Side-chain changes in a minibinder against TonB

The target was the energy transducer TonB from Methylococcaceae.

Target sequence: MSRVEPRYPFRAAARGIEGWVEIDITVSPAGTVSDARVVDASPEGIFDRAALEAIRQWRFKPAFRDGRAVEQQATQIVRFRLKKRR

Starting binder: HVDGEDVEEEGYLLHYEEDLYARIFFDLDEETARIEVYRKDENGEAKLDKSKTVPLSDLLIKDDDTISFSIFDDGDKYELIIKFGENNSTVVRI

Modelled complex:
Amino acid sequence: MSRVEPRYPFRAAARGIEGWVEIDITVSPAGTVSDARVVDASPEGIFDRAALEAIRQWRFKPAFRDGRAVEQQATQIVRFRLKKRR
Amino acid sequence: HVDGEDVEEEGYLLHYEEDLYARIFFDLDEETARIEVYRKDENGEAKLDKSKTVPLSDLLIKDDDTISFSIFDDGDKYELIIKFGENNSTVVRI
Repeated sequence: MSRVEPRYPFRAAARGIEGWVEIDITVSPAGTVSDARVVDASPEGIFDRAALEAIRQWRFKPAFRDGRAVEQQATQIVRFRLKKRR
Repeated sequence: HVDGEDVEEEGYLLHYEEDLYARIFFDLDEETARIEVYRKDENGEAKLDKSKTVPLSDLLIKDDDTISFSIFDDGDKYELIIKFGENNSTVVRI
């Protein structure tokens, strides 16, 4: 699995706002994301666009059935966190 | 853990030469960005190497931009590249 890190909305980063976006995706037999839909988010409306833009670039290992790669539906959470100093 | 960073480290062995990362802390009251550069040692422990504070005005980031950044070592200084908006970037040397 390969994940592109989402860009962070600047206003959220500057205000210390963290959150997550829950996205239903369809993974193609090639391991690409062929469809993505936001199903929940916290906070609402702040991270949705950034999460969708990132997840469209993610690569997944495809599902297999009888030894062949198949299309699969999955749910992913894209998290937006600001690392604190140790 | 996390929005790809921890999962990528756990699910993908990074190049040993890519043991470098940076953090950016924005302070809207002071209108500054503090940048901290970390380097992982042989045991995988991240150590703060250098830091720099720059005015936010130097970065040219707009309120509605989304941002990402990358860091690399050119042998003399670190270069932090901040990408924002659709086709904009700022380079900070540290």

All structures and binding effects described here were computed, and none was measured.

The first trial indicated that if the binder took the change Asp63Glu, its predicted binding would roughly match that of the starting design. Neither version had a reliably placed complex, so no contact could be assigned to either acidic side chain at this loop position. The starting design remained the reference, the best design so far and the basis for the next trial.

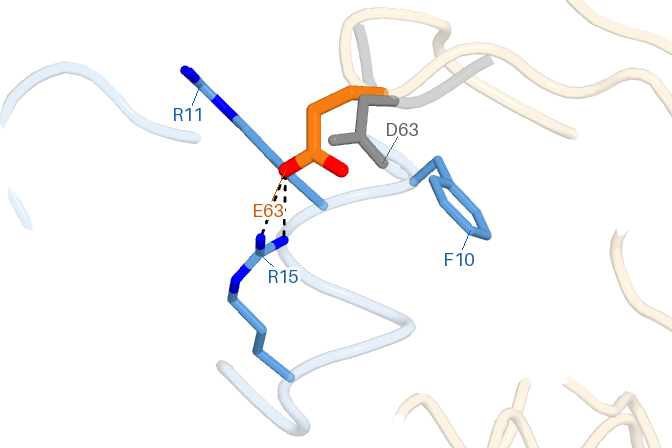
Binder change Asp63Glu, with the old side chain gray, the new one orange, and target Phe10, Arg11 and Arg15 blue. The close-ups each come from a single predicted structure, whose polar contacts are dashed; a bond that most other predictions lack is treated as absent in the text.

Adding Phe26Leu and Ile67Val to the binder was predicted to weaken binding. Both changes trimmed hydrophobic side chains, in the second and fifth strands respectively. With no dependable binding arrangement before or after, contacts could not explain the loss, and the pair was dropped.

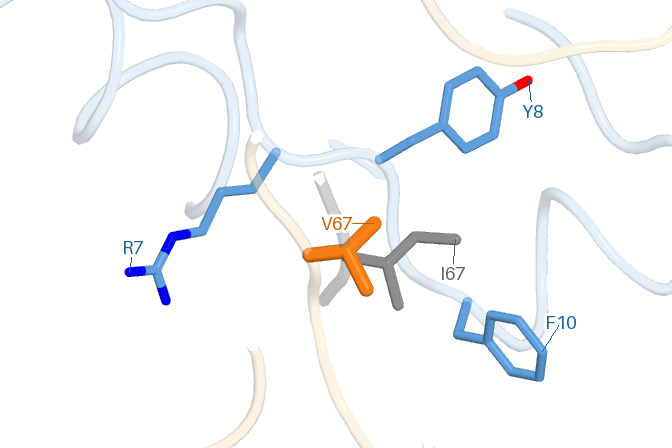
Ile67Val with target Arg7, Tyr8 and Phe10.

The next trial modeled Phe84His, which appeared to enhance binding greatly. The binder now took up a well-defined position on the target, although His84, in its sixth strand, only grazed target Arg7. So slight a contact hardly explained the gain, and the smaller, more polar ring may have acted indirectly. This design became the reference.

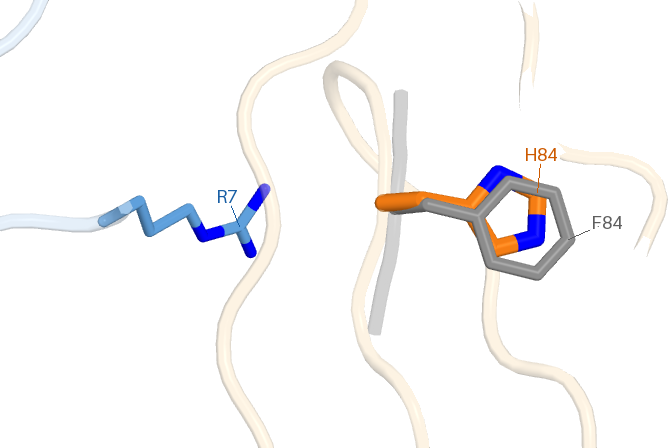
Phe84His with target Arg7.

When Gly11Tyr and Thr66Leu were applied, predicted binding strengthened greatly. In the binder's first strand, Gly11 had made a backbone hydrogen bond with target Lys83, whereas Tyr11 lay against target Gly16, Leu82 and Lys84. Binder loop residue Thr66 had rested on target Arg7, Tyr8 and Pro9. Leu66 covered target Arg7, Pro9, Arg49 and Ala50 and formed a backbone hydrogen bond to Arg7. The added nonpolar surface plausibly suited these patches, since even lysine and arginine offer hydrocarbon stems for packing. Both changes were kept, though their contributions could not be separated.

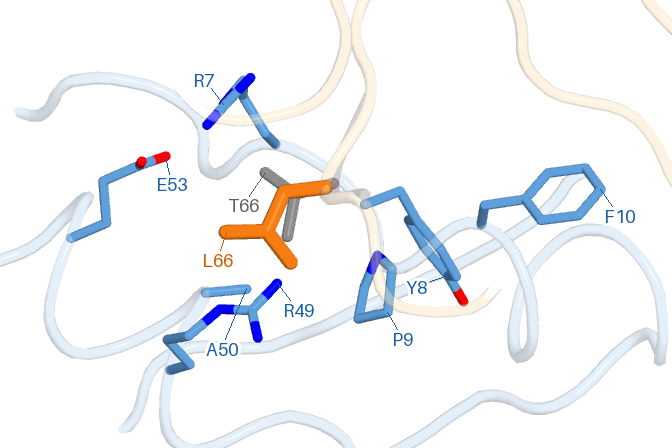
Thr66Leu with target Arg7, Tyr8, Pro9, Arg49 and Ala50.

When Asp65Val was introduced into the reference, modeled binding declined sharply. This binder loop position kept its backbone hydrogen bond with target Phe10, but its neighbor Leu66 lost contact with target Arg49. The branched, uncharged valine may have altered the loop's shape or removed an attraction to the arginine-rich surface. Aspartate was retained.

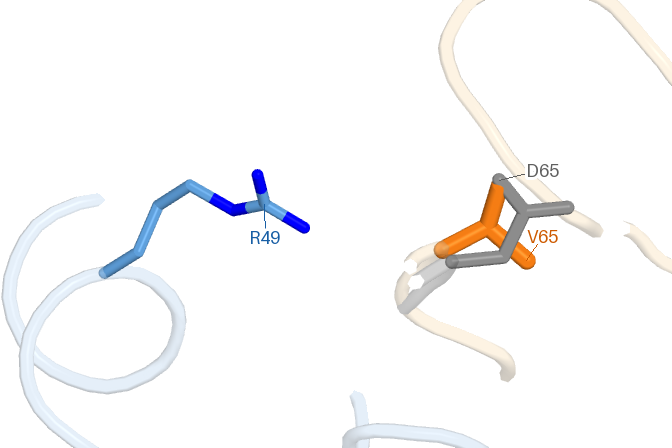
Asp65Val with target Arg49.

With Ile61Ser introduced, predicted affinity fell steeply. Ile61, in a binder loop, had packed against target Phe10, and the serine variant could no longer be placed reliably. A small hydroxyl-bearing side chain was probably a poor cover for the aromatic ring, and the reference stood.

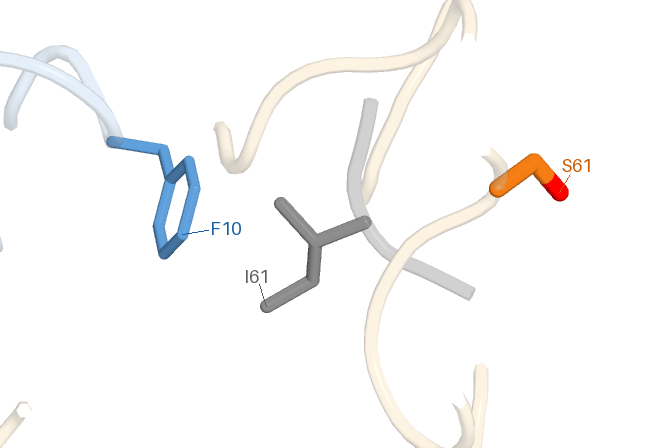
Ile61Ser, overlaid on the earlier design's pose, with target Phe10.

If Phe26Leu, Leu66Ile and Ile67Leu went ahead together, the reference was expected to remain by far the better binder. Binder Phe26 had contacted target Phe10, Ala13 and Ala14, and binder Leu66 the patch around target Pro9. Binder Ile67 had paired its backbone with target Tyr8 while touching that residue and Phe10. The variant had no well-defined complex. All the replacements were hydrophobic, which suggested that shape also mattered, but no single change could be blamed.

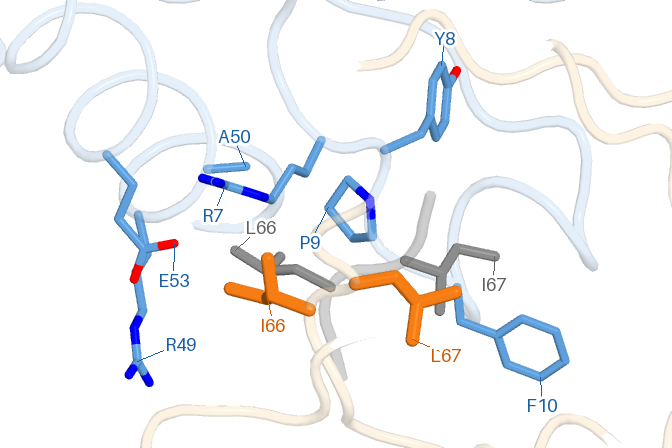
Leu66Ile and Ile67Leu with target Arg7, Tyr8, Pro9, Phe10, Arg49 and Ala50.

Adding Leu56Ile, Asp64His and Leu66Tyr to the binder's loops made predicted binding much weaker. Ile56 only brushed target Phe10, against which leucine had packed, and His64 lost the backbone hydrogen bond to target Arg49. Tyr66 kept leucine's packing partners and reached target Tyr8, but lacked the backbone hydrogen bond to target Arg7. The ring's wider reach apparently did not offset the combined losses, and the set was discarded.

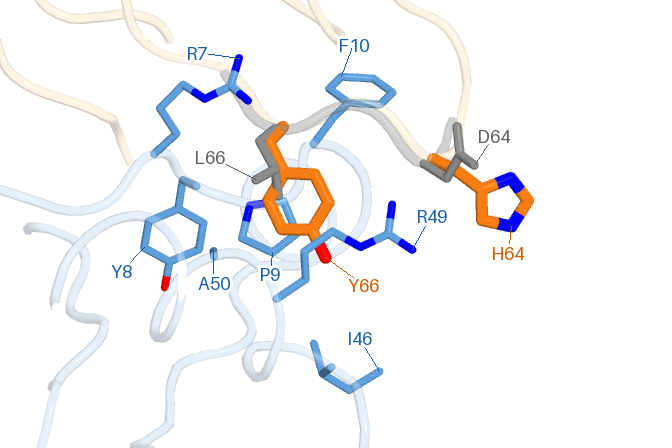
Leu66Tyr and Asp64His with target Arg7, Tyr8, Pro9, Arg49 and Ala50.

Leu28Pro and Asp65Asn were modeled next and appeared to impair binding severely. Of these binder loop residues, Leu28 had touched target Ala14 and Asp65 had bonded to the backbone of target Phe10. Afterward the binder's placement was uncertain. Proline may have constrained its loop, and the loss of charge at position 65 may have contributed, as suspected with valine. Neither change was kept.

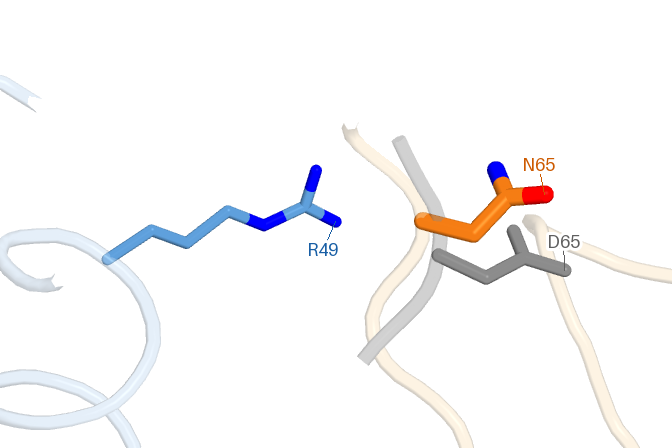
Asp65Asn with target Arg49.

When His1Ser, Glu10Gly and Leu14Glu were applied, the binder's predicted hold on the target strengthened. Binder position 1 made no lasting contact in either form. In the first strand, Gly10 gave up glutamate's packing and salt bridge with target Arg85 but preserved the backbone hydrogen bond. Glu14 lay against target Lys83, as leucine had, and added a salt bridge to it. That charge pairing was a plausible source of the gain, though it was not tested alone. All three changes entered the reference.

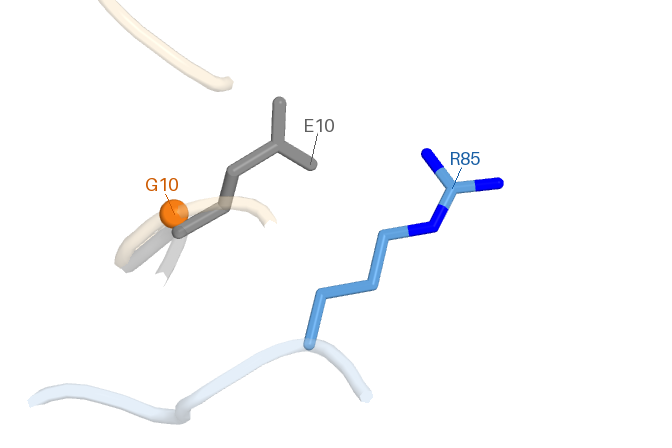
Glu10Gly with target Arg85.

When Ile67Gln was introduced into this reference, computed binding declined drastically. Binder Ile67 had combined backbone pairing to target Tyr8 with packing against target Phe10, and the variant had no trustworthy placement. A flexible, polar amide probably served the ring poorly and may have unsettled the strand pairing. Isoleucine stayed.

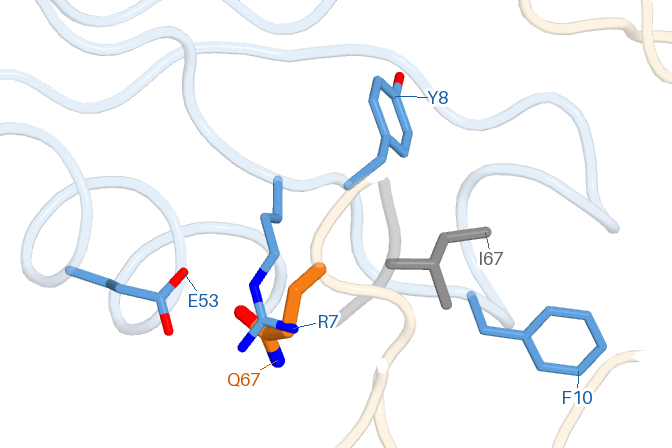
Ile67Gln, overlaid on the earlier design's pose, with target Arg7, Tyr8, Phe10 and Glu53.

With Phe72Tyr introduced, predicted affinity held roughly steady. Neither ring at this position in the binder's fifth strand made persistent contact with the target, so the added hydroxyl presumably had no partner there. The change was not adopted.

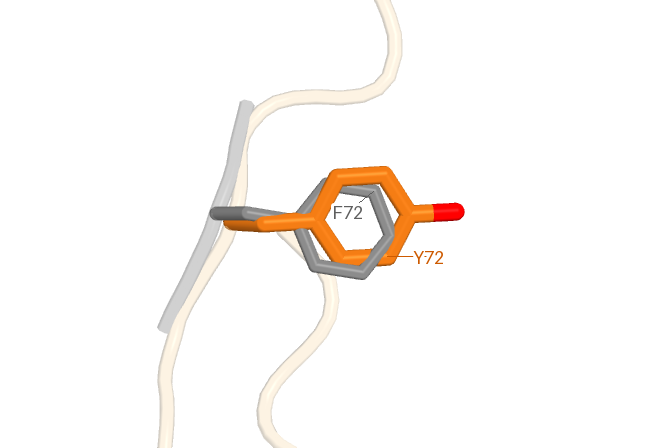
Phe72Tyr, with no target residue near enough to be drawn.

If Tyr12Gln, Leu66Phe and Ser68His went ahead, the variant was predicted to fall far short of the reference. Tyr12, in the binder's first strand, had paired its backbone with target Lys83 and lain along Lys83, Lys84 and Arg85, whereas Gln12 merely grazed target Leu82. Binder Phe66 kept leucine's packing but lost the backbone hydrogen bond to target Arg7. Binder His68 still touched that arginine and gained a hydrogen bond to target Glu5. The binder shifted, its Gly10 losing the bond to target Arg85 and its Tyr11 leaving target Gly16 and Lys84. Loosening of the first strand seemed a likely cause of the decline, and all three changes were dropped.

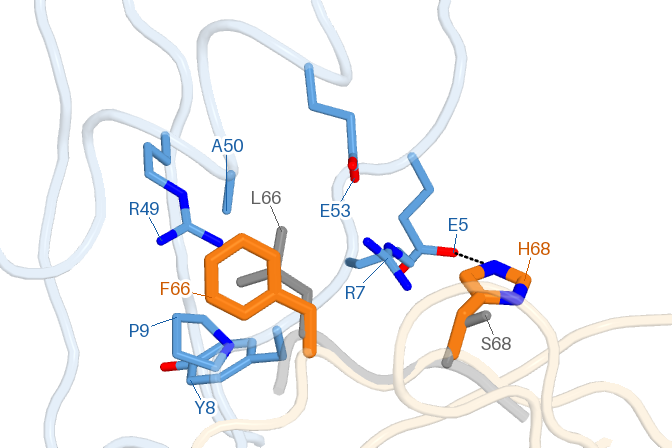
Leu66Phe and Ser68His with target Glu5, Arg7, Pro9, Arg49 and Ala50.

Adding Glu8Gly and Glu9Arg made little difference to predicted binding. Both glutamates, near the start of the binder's first strand, had only skimmed target Arg85. Arg9 did likewise, and Gly8 made no stable contact. Elsewhere, binder Leu28 gained contact with target Arg15, while binder Tyr12 left target Lys84 and binder Glu36 lost its salt bridge to target Arg85. These effects may have balanced, and the reference was unchanged.

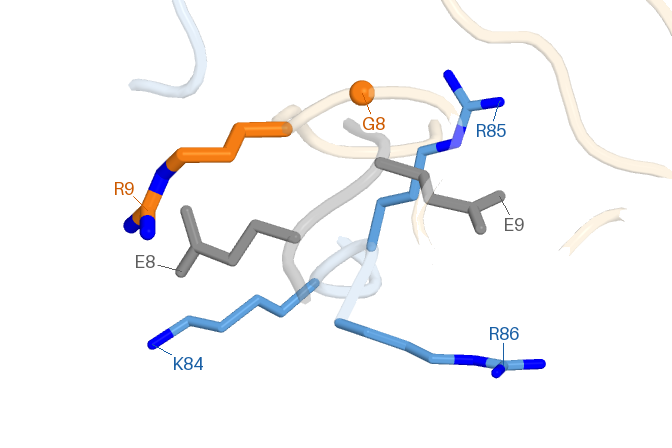
Glu9Arg and Glu8Gly with target Lys84, Arg85 and Arg86.

Arg23Glu and Phe26Ile, both in the binder's second strand, were then modeled and appeared to impair binding. Glu23 removed a positive charge close to target Arg85 but scarcely reached target Lys83. Ile26 kept contact with target Phe10 and Ala14 while losing Ala13. Binder Tyr12 also lost its packing with target Lys83 and Lys84, and binder Glu14 its salt bridge. Any relief of repulsion was apparently outweighed, and the pair was set aside.

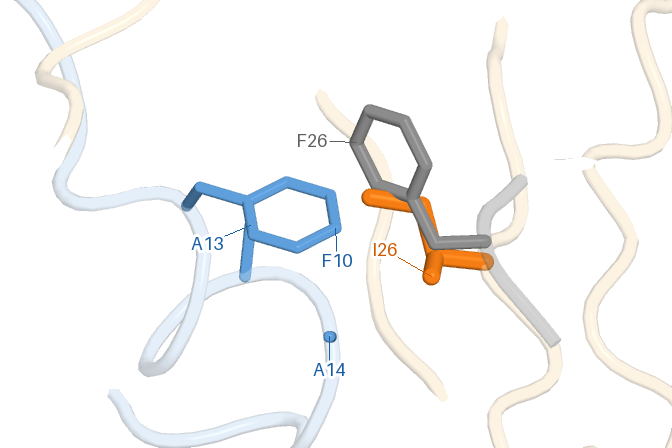
Phe26Ile with target Phe10, Ala13 and Ala14.

When Glu9Met was applied, predicted binding persisted essentially unchanged. Where glutamate had brushed target Arg85, methionine rested against target Arg86. Binder Leu28 also reached target Arg15, and binder Tyr38 hydrogen-bonded to target Arg85. These added contacts, perhaps too exposed to matter, brought no clear benefit, and the change was not kept.

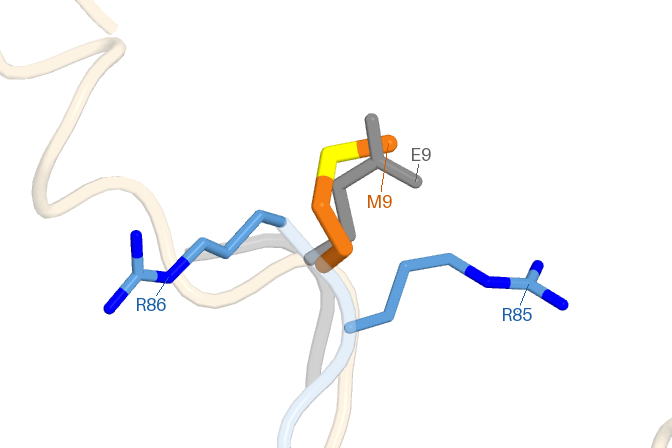
Glu9Met with target Arg85 and Arg86.

When Gly10Glu, Ile67Phe and Ser68Tyr were introduced into the reference, modeled binding held about steady. Binder Glu10 regained its salt bridge to target Arg85 and kept the backbone bond. Binder Phe67 preserved the pairing with target Tyr8 and spread across target Tyr8, Pro9, Phe10 and Ala13, while Tyr68 touched target Arg7 as serine had. Binder Leu28 and Tyr38 again reached target Arg15 and Arg85, but binder Glu14 lost its packing against target Lys83. A larger hydrophobic residue thus seemed tolerable at position 67 in this combination, but the reference stood.

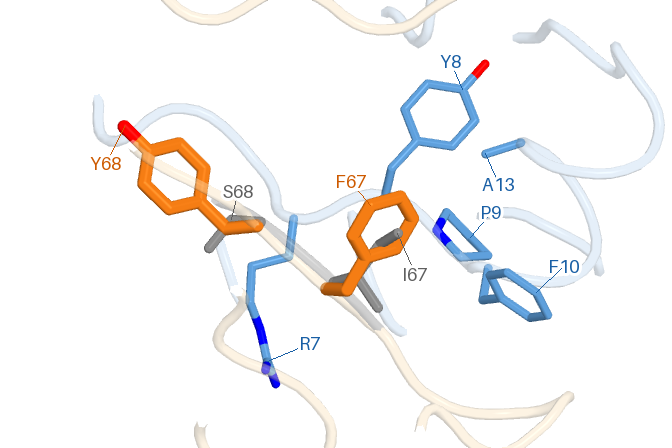
Ile67Phe and Ser68Tyr with target Arg7, Tyr8, Pro9, Phe10 and Ala13.

The best design overall carried His1Ser, Glu10Gly, Gly11Tyr, Leu14Glu, Thr66Leu and Phe84His, and was predicted to bind far better than the starting design.

Final binder: SVDGEDVEEGYYLEHYEEDLYARIFFDLDEETARIEVYRKDENGEAKLDKSKTVPLSDLLIKDDDLISFSIFDDGDKYELIIKHGENNSTVVRI

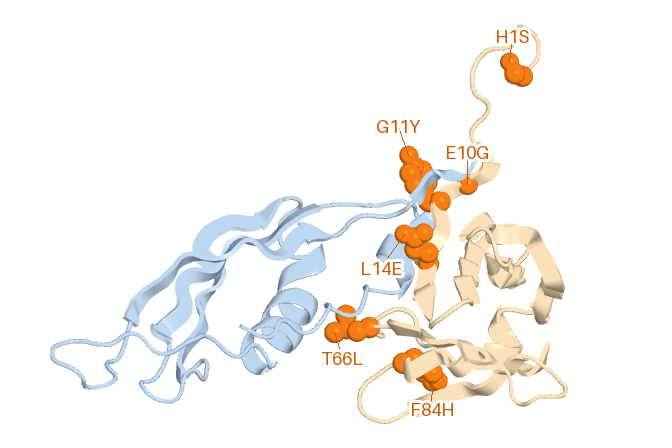
The final complex, with the target pale blue, the binder pale orange, and side chains that differ from the start as orange spheres.

The predictions favored a binder that paired its backbone with two stretches of TonB and supported each with side-chain packing. Along target Leu82 to Arg85, this meant tyrosines at binder positions 11 and 12 and glutamate at 14 opposite target Lys83, with either glycine or glutamate at 10. Along target Arg7 to Phe10, it meant aspartate at binder position 65, leucine at 66 and a sizable hydrophobic residue, isoleucine or possibly phenylalanine, at 67. Binder Phe26, Leu56 and Ile61 completed the nonpolar cover of target Phe10. Histidine was strongly preferred to phenylalanine at binder position 84, for reasons the contacts did not reveal.

The predictions argued most directly against polar residues at binder positions 61 and 67 and valine at 65. Smaller side chains at 12 and 26, and isoleucine or an aromatic ring at 66, were also disfavored, though only tested alongside other changes. Extra contacts at the rim offered little predicted benefit compared with preserving the backbone pairing and the packing around target Phe10.